User: How can a nanobody grip a helical surface where charged side chains lie right beside greasy ones, and covering a charge means stripping away its water? The target is the terminase small subunit of an unclassified Schitoviridae phage.

Target: MSEVITEPTRIEQMERSLENAKQAALDLQAFERLMANRDFRDIVLNKFMVTECARYAQQSGNVMLTEQQRADALCMAQAAGHLKSFLHVYSTQLATKAGSVEGLETDLEQMRQEESEEQEG

Starting nanobody: QVQLQESGGGLVQAGGSLRLSCAASGRTDDLITMAWFRQTPGKEREFVAAILLQLGTTLYADSVKGRLTISRGNAKNTVSLQMNVLKPDDTAVYYCAARVPSEELRYQYWGQGTQVTVSS

The two are predicted to dock like this:
Amino acid sequence: MSEVITEPTRIEQMERSLENAKQAALDLQAFERLMANRDFRDIVLNKFMVTECARYAQQSGNVMLTEQQRADALCMAQAAGHLKSFLHVYSTQLATKAGSVEGLETDLEQMRQEESEEQEG
Amino acid sequence: QVQLQESGGGLVQAGGSLRLSCAASGRTDDLITMAWFRQTPGKEREFVAAILLQLGTTLYADSVKGRLTISRGNAKNTVSLQMNVLKPDDTAVYYCAARVPSEELRYQYWGQGTQVTVSS
Repeated sequence: MSEVITEPTRIEQMERSLENAKQAALDLQAFERLMANRDFRDIVLNKFMVTECARYAQQSGNVMLTEQQRADALCMAQAAGHLKSFLHVYSTQLATKAGSVEGLETDLEQMRQEESEEQEG
Repeated sequence: QVQLQESGGGLVQAGGSLRLSCAASGRTDDLITMAWFRQTPGKEREFVAAILLQLGTTLYADSVKGRLTISRGNAKNTVSLQMNVLKPDDTAVYYCAARVPSEELRYQYWGQGTQVTVSS
């Protein structure tokens, strides 16, 4: 008999949630720096996701290409869409978690105060 | 460095629609997010909706989902708030806000506000 595994307390669960939300806020700051970066905007958000995507979409219907070449072109065009979808989902997840920091801090402070008052009383 | 100008407020009957617009000018190169907040007298300013300008990603307060829609406008650094099925509870001053990357996730720039009044 070497140890007992226990469930985290309500306060410990809230502390972990707050830590995760704070990490999401740091990750959101990094994401925002990336989105503001001119080279990222020019190369990825414009060149790849708009210009090259359109070119590959046209090539997927080009009768002068082999069927495999058209399929590969379609995959490249779809890659732009998948990247955009990832960026949308990731930014939404980060913003939602980061937005919860203030509320979690408030809730945690209240839970700790209530625990302290119970121990005194 | 960034100036925000709201427009489109006014008086509307319950169930009606309005479209607000906000244009950002000045040094807008690093602008990432634009948002709408609203405030009724005696209450704190309330988040309504935000949009990430580069991707169009949106976030909404639960109280407005399905009725209000934020979108990028036709001009650069312009956003709109389409407000449908308006209720008297939507009566407020609506503020446009904007942020650039920073060490804190706060909106650094604010407009003067535009009044929306929804009559019964």

Model: The starting design mixes polar and nonpolar contacts. Its CDR2 loop reaches target Met35, Leu87 and His88, CDR1 meets target Glu32 and Arg41, and Arg99 in CDR3 forms a salt bridge with that same glutamate. Numbering runs sequentially along each chain, with no antibody scheme. All structures and outcomes here are computed, not measured.

User: What happens when binder Leu55 goes to Val?

Model: Predicted affinity decreases sharply. In CDR2, Leu55 rests against target Met35 and Leu87 and makes a backbone hydrogen bond with His88. Valine is shorter and branches closer to the backbone, so it may fit that patch poorly, but the variant has no reliable pose to confirm this. Leucine stays.

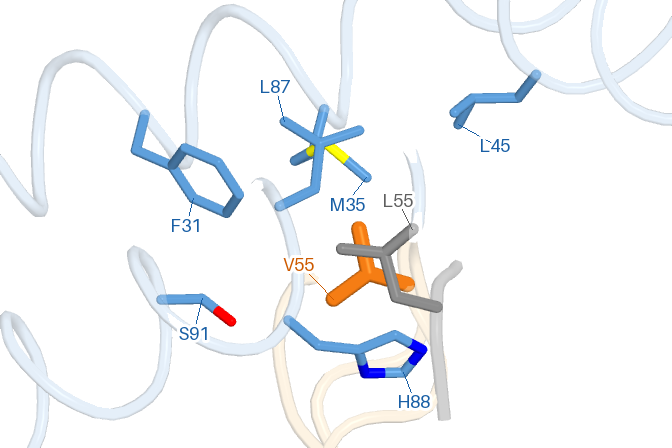
Leu55 to Val is overlaid on the earlier pose near target Met35, Leu87 and His88, with the old side chain gray, the new orange and target residues blue. Throughout, dashed lines are the polar contacts of just the one model drawn; some don't hold up in repeat predictions, and the text doesn't count them.

User: And Thr57 to Ser, in the same loop?

Model: It ranks better and becomes the best design so far. Threonine hydrogen-bonds to target His88 and Ser91 and touches Thr92. Serine keeps the His88 bond and settles against that residue, perhaps because losing a methyl group allows a closer fit. Binder Leu31 also gains a backbone hydrogen bond with target Arg41.

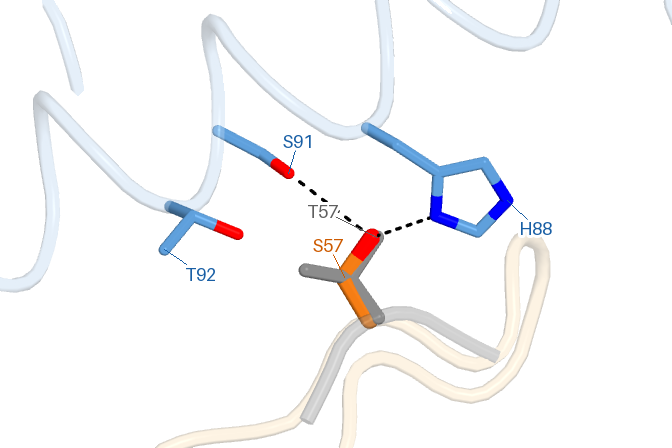
Thr57 to Ser is shown beside target His88, Ser91 and Thr92.

User: What about Glu103 to Asp with Glu104 to Asn, in CDR3?

Model: The pair is predicted to strengthen binding and is carried forward. The contacts don't explain why. Glu103's backbone hydrogen bond with target Gln29 disappears, and both new residues only graze it. Binder Leu59 gains contact with target Thr96, while the recent Leu31 bond and some packing against target Phe31 and Leu45 are lost. Neither swap can be credited alone.

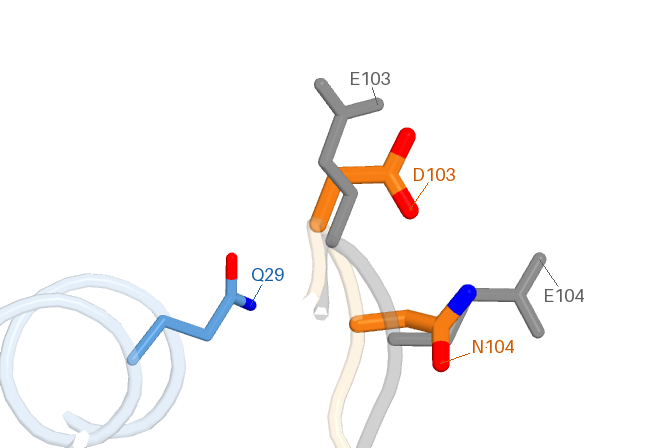
Glu103 to Asp and Glu104 to Asn appear with target Gln29.

User: How does binder Gln54 to Asp fare?

Model: It ranks worse, so glutamine stays. This CDR2 residue lies against target Arg41, and aspartate makes a salt bridge there while touching Leu45. Dehydrating a charge beside a nonpolar residue may cost more than the bridge repays.

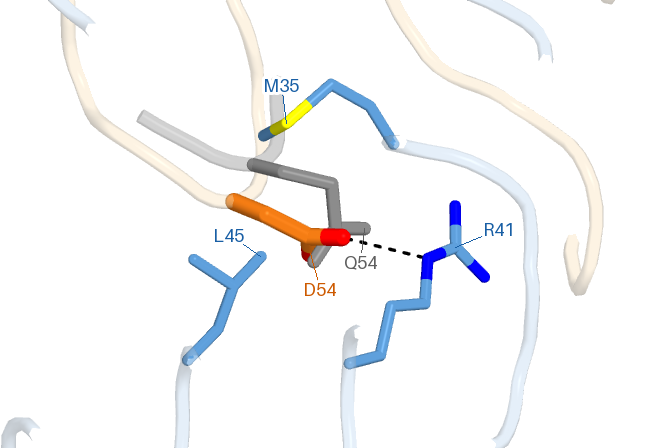
Gln54 to Asp is drawn among target Met35, Arg41 and Leu45.

User: What does binder Leu55 to Met do?

Model: Predicted affinity is about unchanged, and leucine is retained. Methionine still reaches target Met35 and Leu87, loses Phe31, and touches His88 without the backbone hydrogen bond. Taken with valine, this suggests the site needs a nonpolar side chain with enough reach.

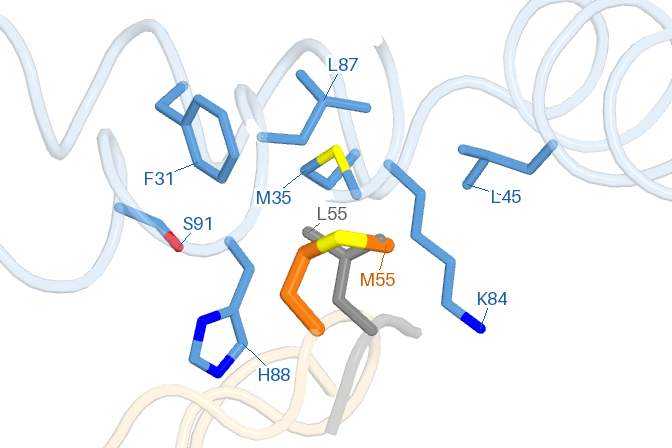
Leu55 to Met is shown with target Phe31, Met35, Leu87 and His88.

User: And binder Asn104 to His?

Model: This round ranks about level, so asparagine remains. Either side chain merely brushes target Gln29, which may leave little for the swap to change.

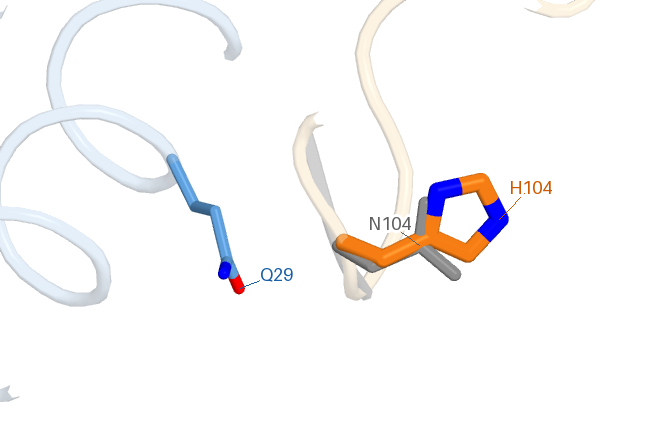
Asn104 to His appears beside target Gln29.

User: What about Pro101 to Asp in CDR3?

Model: That is predicted to weaken binding greatly and is dropped. Proline nestles against target Glu32, Arg33 and Ala36, whereas the variant cannot be placed with confidence. Aspartate might loosen the loop, repel Glu32, or both.

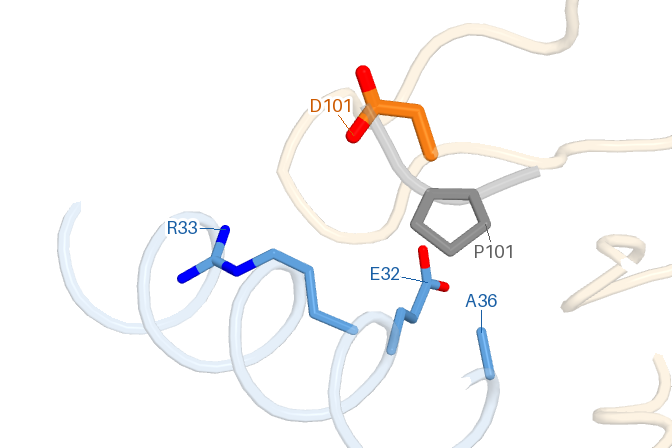
Pro101 to Asp is overlaid on the earlier pose by target Glu32, Arg33 and Ala36.

User: And Thr33 to Asp in CDR1?

Model: It ranks far worse, and threonine is kept. Its hydroxyl hydrogen-bonds to target Glu32. The variant gives no dependable pose, but replacing a hydrogen-bond donor with a negative charge next to glutamate plausibly turns attraction into repulsion.

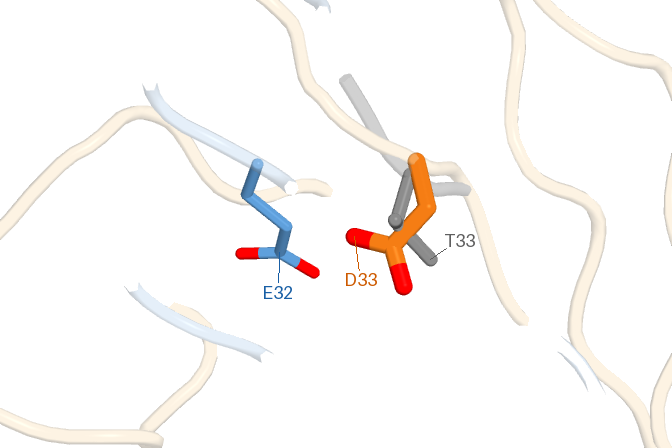
Thr33 to Asp is superimposed on the earlier pose near target Glu32.

User: What if binder Pro101 to Tyr comes with Asn104 to Gln?

Model: Predicted affinity decreases steeply, and neither is adopted. With no trustworthy pose, it is unclear what replaces proline's fit against the target helix. Losing proline is the likelier cause, since Asn104 hardly meets target Gln29, but this round cannot separate the swaps.

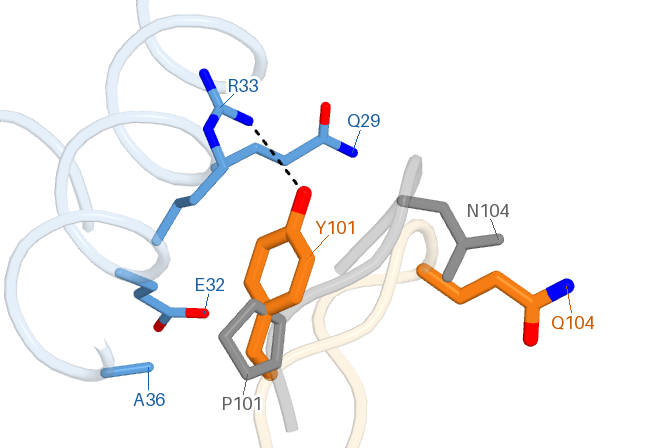
Pro101 to Tyr and Asn104 to Gln are drawn with target Gln29, Glu32, Arg33 and Ala36.

User: How about Ile32 to Thr in CDR1?

Model: It ranks much the same, so isoleucine stays. Both touch target Glu32 and Ala36, but threonine gives up Met35. Binder Leu52 picks up target Met35 and Phe31, possibly compensating.

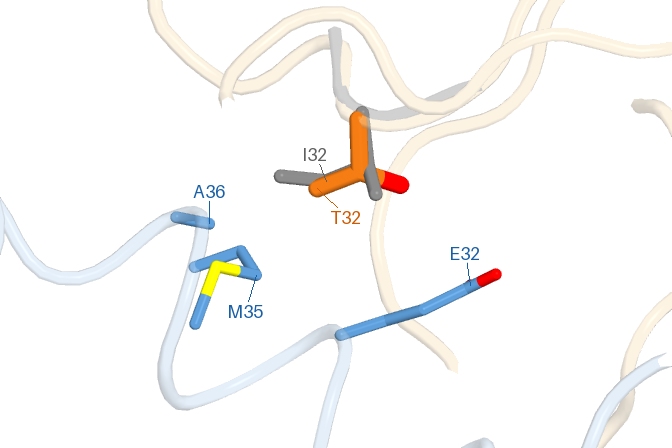
Ile32 to Thr is shown against target Glu32, Met35 and Ala36.

User: And binder Pro101 to Asn?

Model: Binding is predicted to weaken greatly, so proline remains. No convincing pose emerges to replace its contacts with target Glu32, Arg33 and Ala36. Asparagine is neutral, so charge alone cannot explain this position. Proline's compact ring and restricted backbone probably matter.

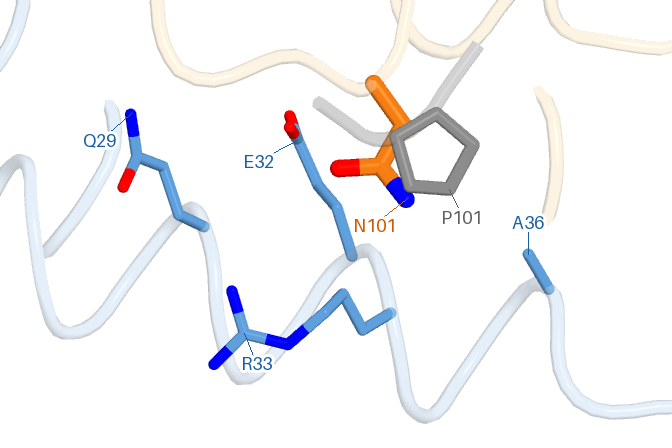
Pro101 to Asn appears near target Gln29, Glu32, Arg33 and Ala36.

User: What comes of binder Ile32 to Val together with Leu59 to Gly?

Model: The combination ranks far worse and is discarded. Valine keeps target Glu32 and Ala36 but loses Met35. In CDR2, glycine scarcely reaches target Ala95 and Thr96, which leucine covers. Despite some new contacts elsewhere, hydrogen bonds from binder Asp29 to target Arg41 and binder Ser57 to target His88 vanish. Glycine may loosen the loop, though either swap could contribute.

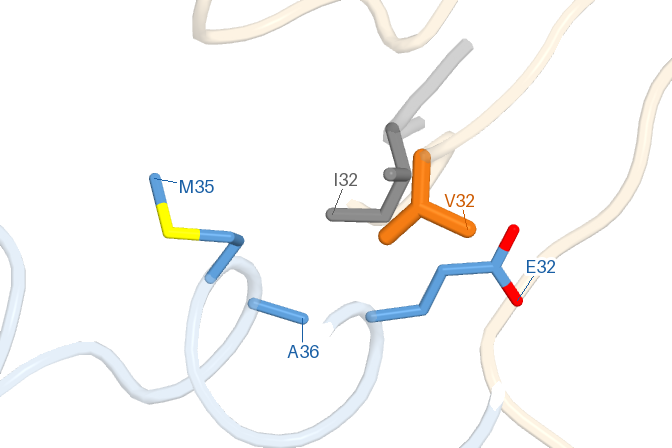
Ile32 to Val is drawn with target Glu32, Met35 and Ala36.

User: What about binder Ser57 to Phe?

Model: Predicted affinity increases, making this the best design so far. Serine, which at this stage hydrogen-bonds to target His88 and Ser91, gives way to a ring lying against Lys84, Leu87 and His88. That broad packing may outweigh the lost bonds. Nearby, binder Leu55 trades target Met35 for Leu45, and binder Leu59 leaves target Ala95 and Thr96.

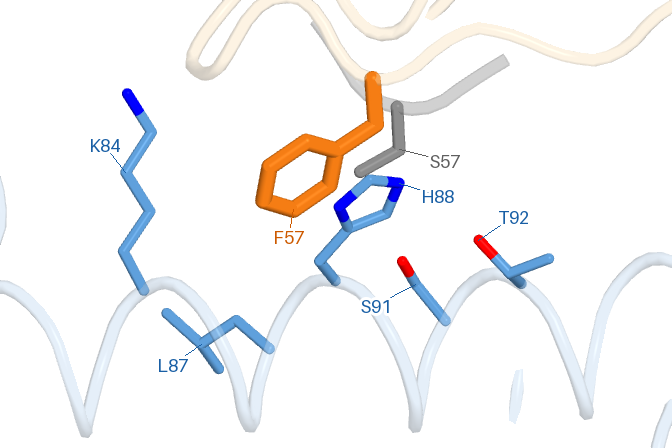
Ser57 to Phe is shown among target Lys84, Leu87, His88 and Ser91.

User: With that in place, how does binder Pro101 to Asp do?

Model: It again ranks far worse and is set aside. Proline still sits on target Glu32, Arg33 and Ala36, and the aspartate variant still has no reliable pose. The gain in CDR2 apparently cannot make up for it.

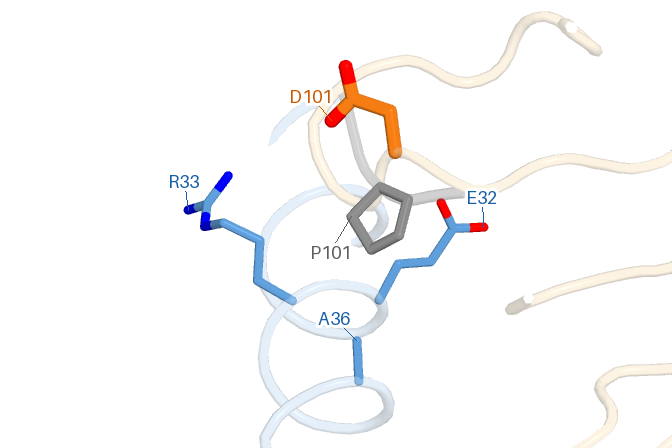
Pro101 to Asp is laid over the earlier pose beside target Glu32, Arg33 and Ala36.

User: And binder Ile32 to Val by itself?

Model: This swap is predicted to strengthen binding and is kept. Valine holds the same target partners, Glu32, Met35 and Ala36. Binder Leu52 and Gln54 now also reach target Met35, and binder Asp29 gains a salt bridge with target Arg38, so the smaller side chain may let its neighbours settle closer. That points to Leu59 to Gly as the problem in the earlier pair, although the background now includes Phe57.

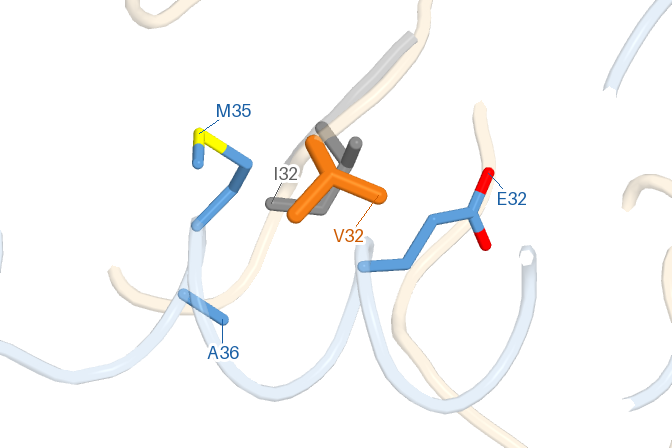
Ile32 to Val appears against target Glu32, Met35 and Ala36.

User: Which design is best overall?

Model: The one carrying Ile32 to Val, Thr57 to Phe by way of Ser, Glu103 to Asp and Glu104 to Asn. It ranks far better than the start, with a confidently predicted interface.

Final nanobody: QVQLQESGGGLVQAGGSLRLSCAASGRTDDLVTMAWFRQTPGKEREFVAAILLQLGFTLYADSVKGRLTISRGNAKNTVSLQMNVLKPDDTAVYYCAARVPSDNLRYQYWGQGTQVTVSS

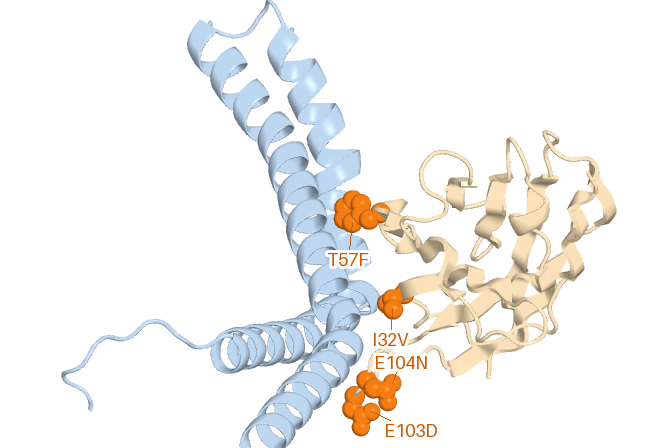
The whole complex shows the target in pale blue and the binder in pale orange, with side chains that differ from the start as orange spheres.

User: So what does this target want from a binder?

Model: The predictions favor nonpolar packing supported by well-placed charges. On the binder, that means compact Val32, Leu52 and neutral Gln54 around target Met35, a long nonpolar residue at 55 against target Leu87, and aromatic Phe57 by target His88. In CDR3, rigid Pro101 fits the helix, while Leu105 covers target Ala25, Leu28 and Gln29. Binder Asp29 and Arg99 pair with target Arg38 and Glu32 respectively, though no swap tests them, Leu52 or Leu105.

The predictions argue against replacing binder Pro101, shortening Leu55 to valine, putting aspartate at 33 or 54, and probably glycine at 59.